The binder, an antibody Fv, covered a largely helical face of a phage gp6-like head-tail connector protein from Lactobacillales, along with neighbouring loops. This surface mixed aromatic and aliphatic side chains with many acidic ones.

Target sequence: MVILDSIKKSMRIDHTIDDDFIQQLIDTAGEYIKSAIDSSATDKDMDNYQQFDLAVSLLTQHWYLNRQEASSERIPVTVQALVQQMRGAYYANH

Starting binder: VH: QVQLVQSGAEVKKPGASVKVSCKASGYNIKYSTMNWMRQAPGQGLEWMGWILKVVDEAKYADKFQGRVTFTLDTSISTAYMELSRLRSDDTAVYYCARLPTMYNPKVSYWGQGTLVTVSS VL: DVVMTQSPLSLPVTLGQPASISCRSSQSLVRSDGTNALHWYLQKPGQSPQLLIYKASNRASGVPDRFSGSGSGTDFTLKISRVEAEDVGVYYCMQSLQLPYTFGQGTKLEIK

In silico complex, binder last:
Amino acid sequence: MVILDSIKKSMRIDHTIDDDFIQQLIDTAGEYIKSAIDSSATDKDMDNYQQFDLAVSLLTQHWYLNRQEASSERIPVTVQALVQQMRGAYYANH
Amino acid sequence: QVQLVQSGAEVKKPGASVKVSCKASGYNIKYSTMNWMRQAPGQGLEWMGWILKVVDEAKYADKFQGRVTFTLDTSISTAYMELSRLRSDDTAVYYCARLPTMYNPKVSYWGQGTLVTVSS
Amino acid sequence: DVVMTQSPLSLPVTLGQPASISCRSSQSLVRSDGTNALHWYLQKPGQSPQLLIYKASNRASGVPDRFSGSGSGTDFTLKISRVEAEDVGVYYCMQSLQLPYTFGQGTKLEIK
């Protein structure tokens, strides 16, 4: 499970100014990646995928680092690849 | 202080469309799901779907797929729900809301509701 | 879709007496961290729903301690230890485990 302090450490953030915003990004990244695998996927399904926490972390960092961009963007290629791996595993077992 | 303020009540005829607005303050709506629910008179709550603007994606409950569209304008912090081909059984109070999530299950912020009445 | 079933649907209660509302789901609501994706709302007359209990047993901010939630898996209970006049309204359980999110039918609590 991705936690705020872990994300801040990864981005070398040593202040608290953006804590609420980063937490919002973590929340949203988790919900987005789960739904991107399948709309019926649950967070219990995510326990079977080592890539889930990595994908959430990478997407959160991507959104934080690009927070000044006006338009919506494609998610990073690495996150797309992780989602596709998890989709493959999901449908192999469902 | 998160707050969601919705547009006023509407009266529509069958076959028309309605667009309900939801203005958010206290957070950045680009980076959060915005959910829509409705409640017919004397009945329970029904989830219609959500929009996530940062990726330009919406999820719709199957019942509303094809009739409902969610949009969001980040420049004025406002989400919209448009329901087309209205029927009398679409008469309901419509709510926008932030709902509990996997990483933040205590989140709950609801608009005040918008009554949409569909009658001939 | 996860079907949420509440009982009773109508609950007349004498002021100061306890009240209990049951919610049952068509599948387990257990999340990856062992908690349940089950929440309780109160909709007071003329108001939007307000969160009472999240993750089955945790009181939301500002909710009096006379409200408590319990249960796990598919069977959940909301209890009010002593009903007060301000508790009147319709109580809903909601699951947030998977899409579409679904609500119970509601339980209307009234004072006798």

All structures and binding effects here were computed, not measured. Binder residues carry H: for the heavy chain or L: for the light chain and are numbered sequentially along each, without an antibody numbering scheme. Unprefixed residues belong to the target.

## Mutant 1: H:Met102 and L:Arg31

This mutant had tyrosine in place of H:Met102, which lay against Gly30, Lys34, Asp43 and Phe52, and lysine in place of L:Arg31, which formed a salt bridge with Asp43. Its predicted hold on the target was stronger than the starting binder's, and both mutations were kept.

The tyrosine retained Asp43 and Phe52, reached Met1 and Met46, and hydrogen-bonded to Asp47. The lysine touched Asp43 and Asp47 without a salt bridge. A hydroxyl-tipped ring plausibly suited this partly greasy, partly acidic patch, though neither mutation was tested alone.

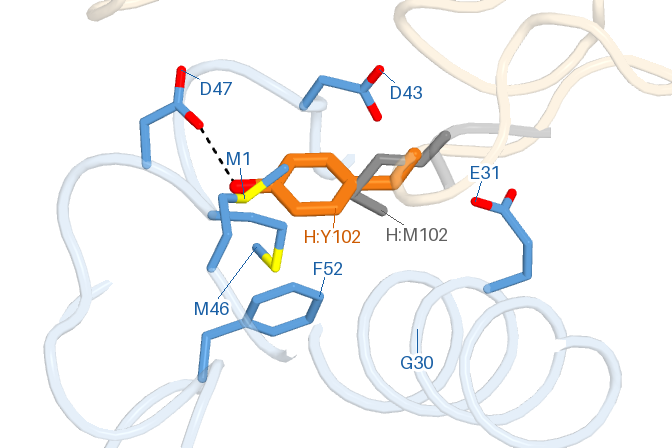
Tyrosine in place of H:Met102 near Asp43, Met46, Asp47 and Phe52, with the old side chain gray, the new one orange and target residues blue. Each close-up shows one of several predicted models, with close polar atoms joined by dashes; the discussion ignores those that don't recur across predictions.

## Mutant 2: H:Thr101 and H:Tyr103

Arginine went in place of H:Thr101, which touched Asp27 and Glu31, and valine in place of H:Tyr103, which nestled among Met1, Val2, Ile26, Gly30, Phe52 and Val56 and hydrogen-bonded to Asp53. Introducing the pair greatly decreased predicted affinity relative to the best design so far.

Arginine gained a salt bridge to Glu31, but valine reached only Gln23 and Asp27. Emptying the tyrosine's pocket probably cost more than the charge pair repaid.

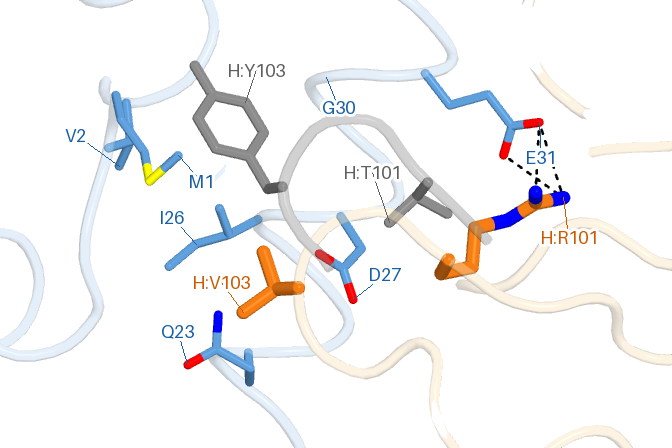
Valine in place of H:Tyr103 and arginine in place of H:Thr101, near Ile26, Asp27 and Glu31.

## Mutant 3: H:Asn28 and H:Val54

Leucine stood in place of H:Asn28, whose backbone bonded to Gln24, and alanine in place of H:Val54, which touched Trp63 and shared a backbone hydrogen bond with Glu73. I'd call the pair neutral for predicted binding, and it was not kept.

Leucine added Phe21, while alanine held Trp63 but lost the Glu73 bond. Small gains and losses may have cancelled.

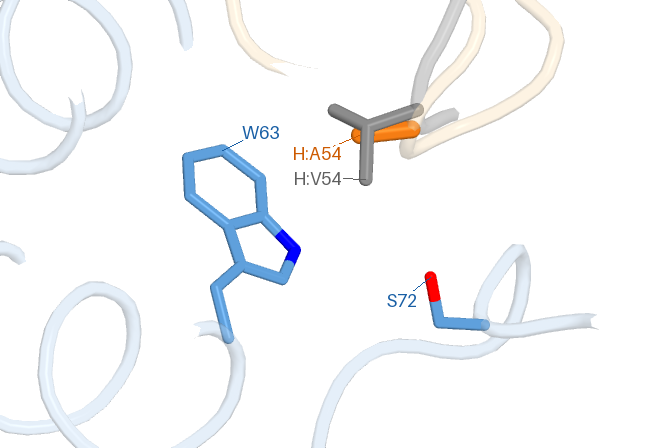
Alanine in place of H:Val54, beside Trp63 and Ser72.

## Mutant 4: L:Ser96

Threonine went in place of L:Ser96, which only grazed Lys34 and Asp43. The binder bearing it was predicted to underperform the best design so far.

Threonine made no lasting target contact, so the contacts did not explain the decline.

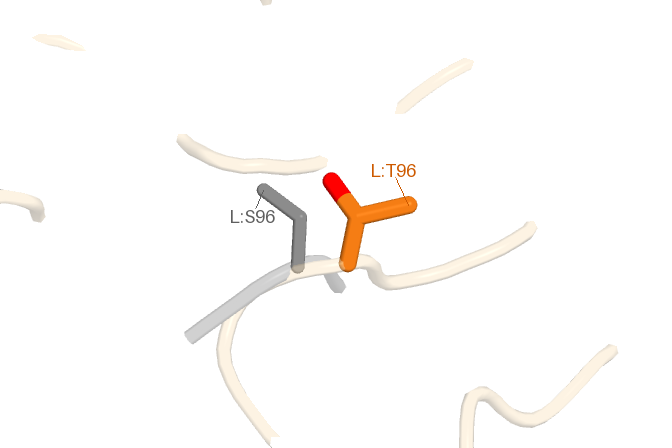
Threonine in place of L:Ser96, with no target residue near enough to show.

## Mutant 5: H:Leu52 and H:Tyr103

This mutant had glycine in place of H:Leu52, which rested on Thr28 and Tyr32, and glutamate in place of the pocket-filling H:Tyr103. Its modelled hold was far weaker.

No reliable bound arrangement emerged. Stripping away one hydrophobic side chain and offering a negative charge to a greasy pocket near Asp53 could both have hurt.

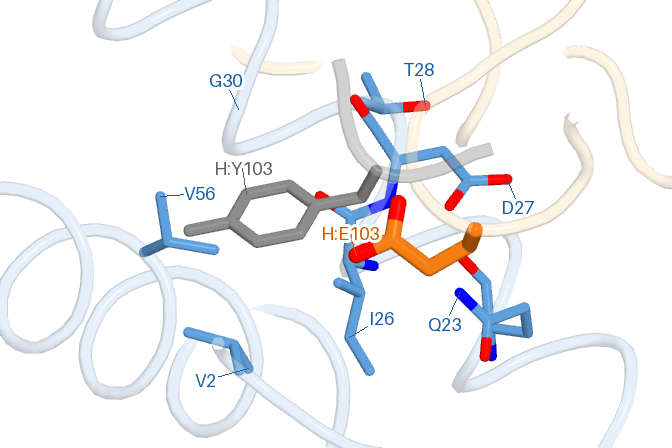
Glutamate in place of H:Tyr103, overlaid on the earlier design's pose near Ile26, Asp27 and Val56.

## Mutant 6: H:Val54 and H:Tyr103

Leucine went in place of H:Val54, beside Trp63, and phenylalanine in place of H:Tyr103, the partner of Asp53. Introducing them decreased computed affinity.

Leucine still touched Trp63, and phenylalanine preserved most pocket contacts, but hydrogen bonds to Asp53, Glu73 and Gln24 disappeared. The missing hydroxyl may have mattered, although the larger leucine could also have disturbed its neighbours.

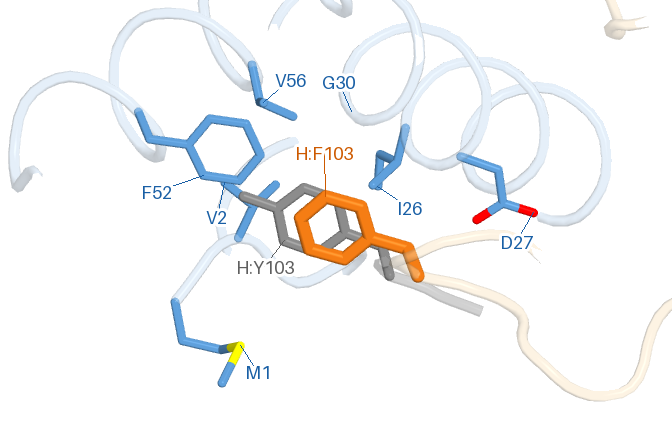
Phenylalanine in place of H:Tyr103, among Val2, Ile26, Phe52 and Val56.

## Mutant 7: H:Leu52

Tyrosine stood in place of H:Leu52, which contacted Thr28 and Tyr32. I'd call it a loser for predicted binding, by a wide margin.

The ring touched the same two residues, while H:Trp50 lost contact with Ser35. Crowding was a possible cause, though the contacts changed little for so large a drop.

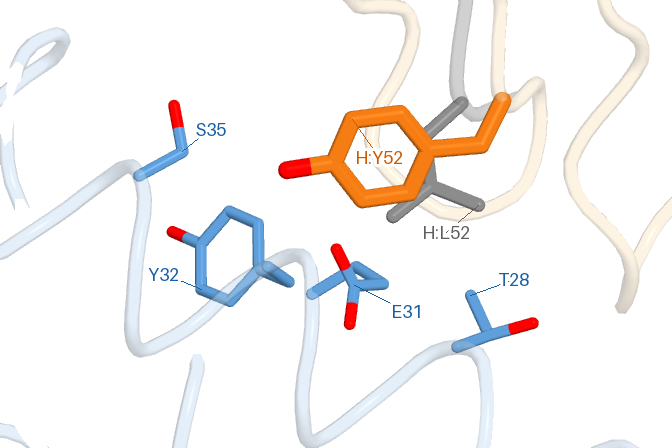
Tyrosine in place of H:Leu52, near Thr28, Tyr32 and Ser35.

## Mutant 8: H:Tyr102 and L:Leu97

Alanine went in place of H:Tyr102, which engaged Met1, Asp43, Met46, Asp47 and Phe52, and glutamine in place of L:Leu97, which leaned on Thr42 and Asp43. In the predictions, this binder underperformed the best design so far.

Alanine retained only a backbone hydrogen bond to Glu31, whereas glutamine preserved most of leucine's contacts. The lost ring was therefore the likelier cause.

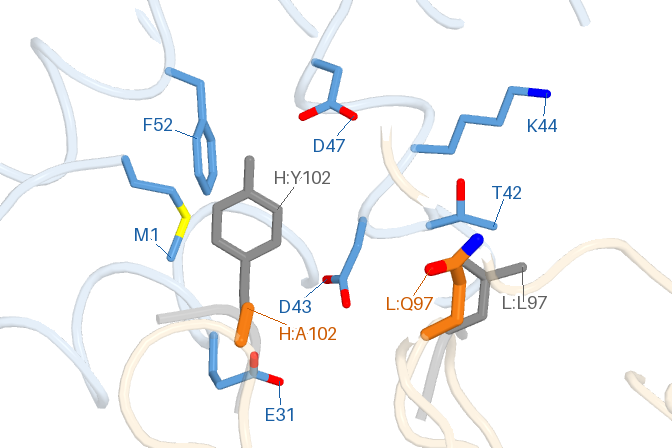
Glutamine in place of L:Leu97 and alanine in place of H:Tyr102, near Thr42, Asp43, Asp47 and Phe52.

## Mutant 9: L:Ala37

Aspartate stood in place of L:Ala37, which just brushed Asp43. In this mutant the predicted hold was stronger, and the mutation was carried forward.

The aspartate lay against Asp43, and L:Gln98 gained a hydrogen bond to the Ser40 backbone. Neighbouring negative charges normally repel, so the gain had no simple explanation. A closer fit perhaps outweighed the repulsion.

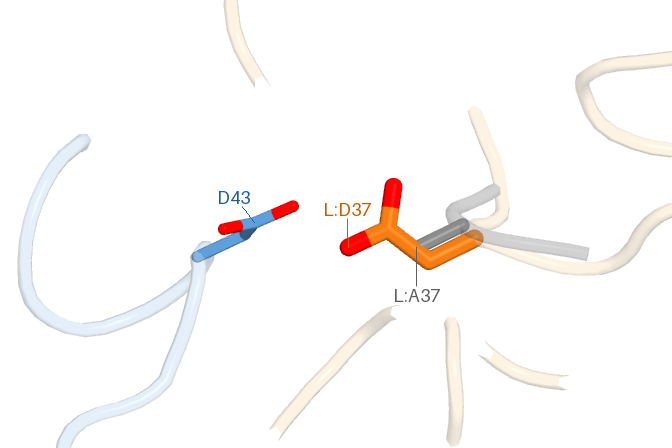
Aspartate in place of L:Ala37, beside Asp43.

## Mutant 10: H:Asn104 and L:Gln98

Arginine went in place of H:Asn104, which hydrogen-bonded to Asp27, and histidine in place of L:Gln98, which bonded to Ser40 and touched Thr42. Introducing them sharply decreased predicted affinity.

Arginine lay along Gln23 and Asp27 without a salt bridge, and histidine found no stable partner. Both amides had apparently supplied a hydrogen-bond geometry that added positive charge could not replace.

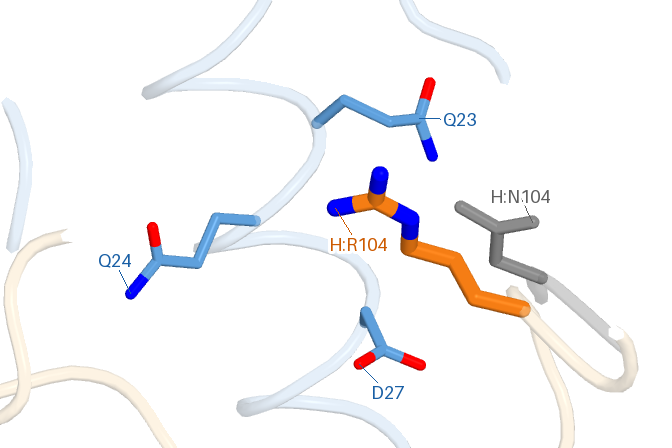
Arginine in place of H:Asn104, near Gln23, Gln24 and Asp27.

## Mutant 11: H:Val55

Lysine stood in place of H:Val55, which sat against Tyr32. I'd call this a heavy loser for modelled binding.

Lysine still touched Tyr32, but H:Val54 lost its Glu73 bond and H:Asp56 its packing against Ser72. The long, charged chain probably unsettled a loop better served by a compact hydrophobic residue.

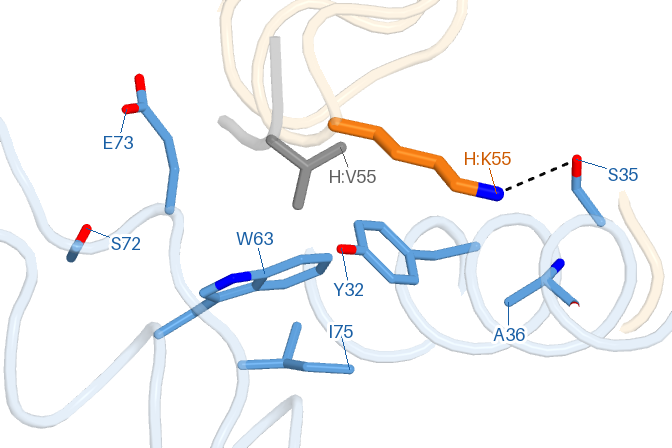
Lysine in place of H:Val55, near Tyr32, Ser72, Glu73 and Ile75.

## Mutant 12: L:Ser28 and L:Leu99

Valine went in place of L:Ser28, whose backbone bonded to Lys44, and methionine in place of L:Leu99, which skimmed Ser39. This binder was predicted to perform like the best design so far, and was not adopted.

Both contacts persisted, presumably because neither depended much on the side chain.

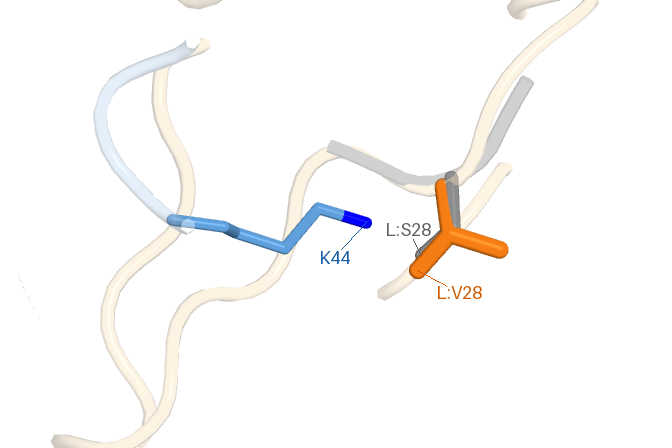
Valine in place of L:Ser28, beside Lys44.

## Mutant 13: H:Tyr103 and L:Ser32

This mutant had threonine in place of H:Tyr103, which contacted Ile26, Gly30, Phe52, Asp53 and Val56, and alanine in place of L:Ser32, which hydrogen-bonded to Asp47. Its computed hold was much weaker.

Threonine bonded to Asp27 but retained only Ile26 from the pocket, and alanine scarcely reached Asp47. Either loss could have contributed.

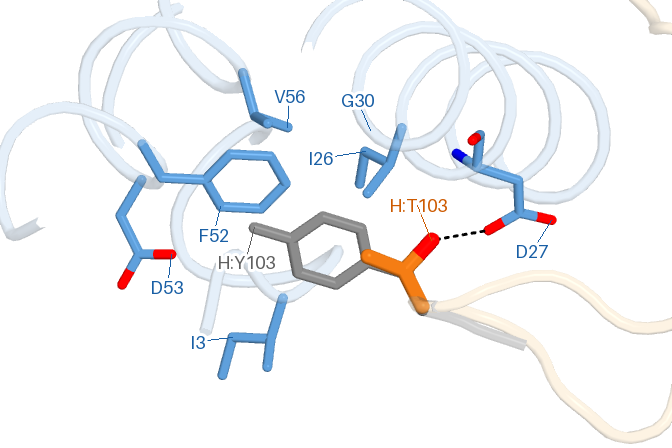
Threonine in place of H:Tyr103, near Ile26, Asp27, Phe52 and Asp53.

## Mutant 14: H:Lys30

Valine went in place of H:Lys30, which hydrogen-bonded to the backbones of Glu69 and Ser71. Introducing it greatly decreased expected affinity.

Valine made no persistent contact, and neighbouring interactions with Ser72 and Glu73 lapsed. Lysine's reach and amino group probably tethered this stretch of the target.

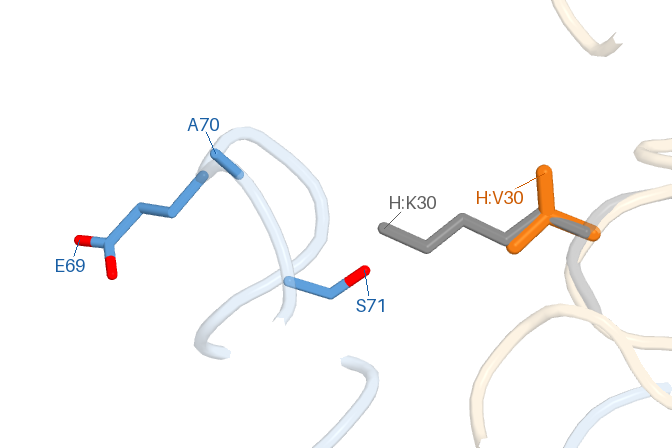
Valine in place of H:Lys30, near Glu69, Ala70 and Ser71.

## Mutant 15: H:Asp56 and L:Asp37

Tyrosine stood in place of H:Asp56, which hydrogen-bonded to Ser72, and glutamate in place of L:Asp37, which touched Asp43. I'd call the pair a major loser for predicted binding.

Tyrosine bonded to Glu73 instead, and H:Lys30 also moved to Glu73. Glutamate stayed near Asp43 without packing against it, possibly leaving repulsion uncompensated. The two effects could not be separated.

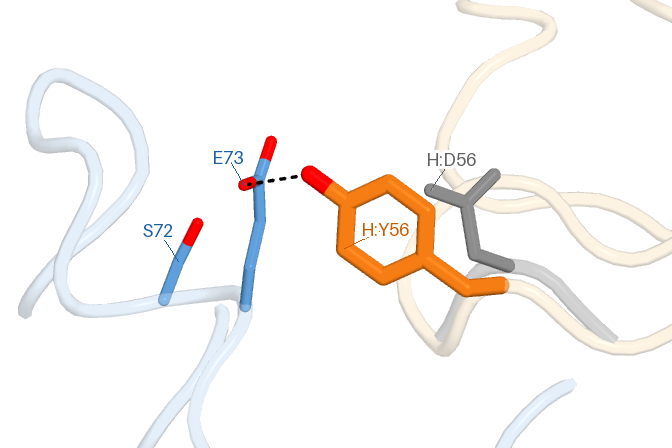
Tyrosine in place of H:Asp56, beside Ser72 and Glu73.

## Mutant 16: H:Tyr31 and H:Leu52

Phenylalanine went in place of H:Tyr31, which lay against Phe21, Leu25 and Trp63, and isoleucine in place of H:Leu52, on Thr28 and Tyr32. The binder bearing both was predicted to outperform the best design so far, and both were kept.

Phenylalanine added Arg67 and Ser72, isoleucine retained leucine's partners, and H:Lys30 exchanged its bonds to the target backbone for a Glu73 salt bridge. A less polar ring may have suited the hydrophobic patch, but neither mutation could be credited alone.

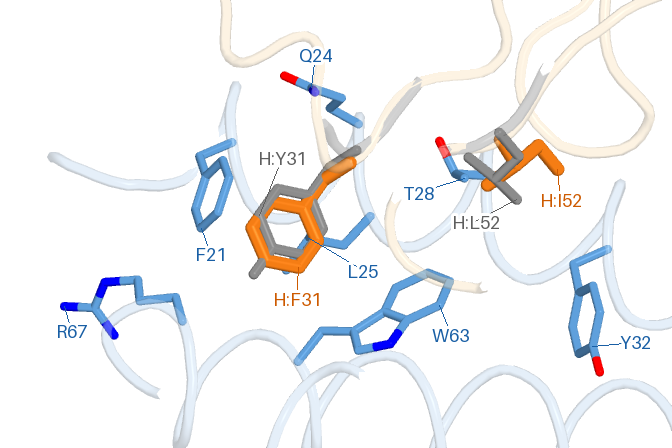
Phenylalanine in place of H:Tyr31 and isoleucine in place of H:Leu52, near Phe21, Leu25, Tyr32 and Trp63.

## What the predictions favored

Mutant 16 was the best overall, with far better predicted binding than the start. It carried H:Phe31, H:Ile52, H:Tyr102, L:Lys31 and L:Asp37.

Final binder: VH: QVQLVQSGAEVKKPGASVKVSCKASGYNIKFSTMNWMRQAPGQGLEWMGWIIKVVDEAKYADKFQGRVTFTLDTSISTAYMELSRLRSDDTAVYYCARLPTYYNPKVSYWGQGTLVTVSS VL: DVVMTQSPLSLPVTLGQPASISCRSSQSLVKSDGTNDLHWYLQKPGQSPQLLIYKASNRASGVPDRFSGSGSGTDFTLKISRVEAEDVGVYYCMQSLQLPYTFGQGTKLEIK

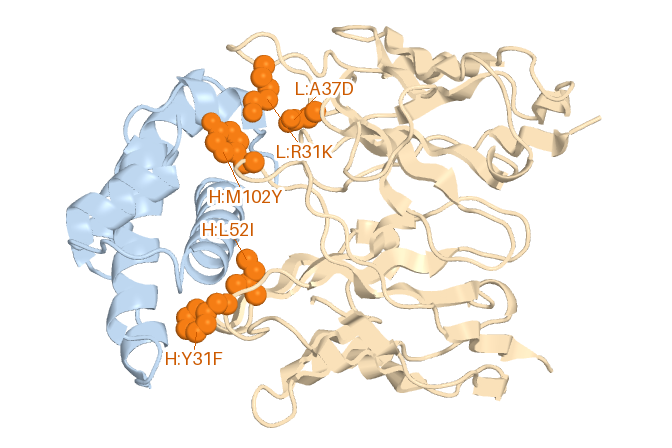
The final complex, with the target pale blue, the binder pale orange and side chains differing from the start as orange spheres.

The predictions favored three aromatic anchors: H:Phe31 against Phe21, Leu25 and Trp63, and H:Tyr102 and H:Tyr103 around Phe52, hydrogen-bonded to Asp47 and Asp53 respectively. The evidence for each came from paired mutations. Beside Tyr32, they favored modest branched side chains, H:Ile52 and H:Val55. Polar support came from the long H:Lys30, the amides H:Asn104 and L:Gln98, and the small L:Ser32, while L:Asp37 was preferred to alanine despite its acidic neighbour.

The models argued against shrinking either anchoring tyrosine, shortening H:Lys30 to valine, or placing tyrosine at H:52 or lysine at H:55. Acidic as this surface was, every mutant that added a positive charge fared far worse, suggesting that fit and well-placed hydrogen bonds mattered more than opposite charge alone.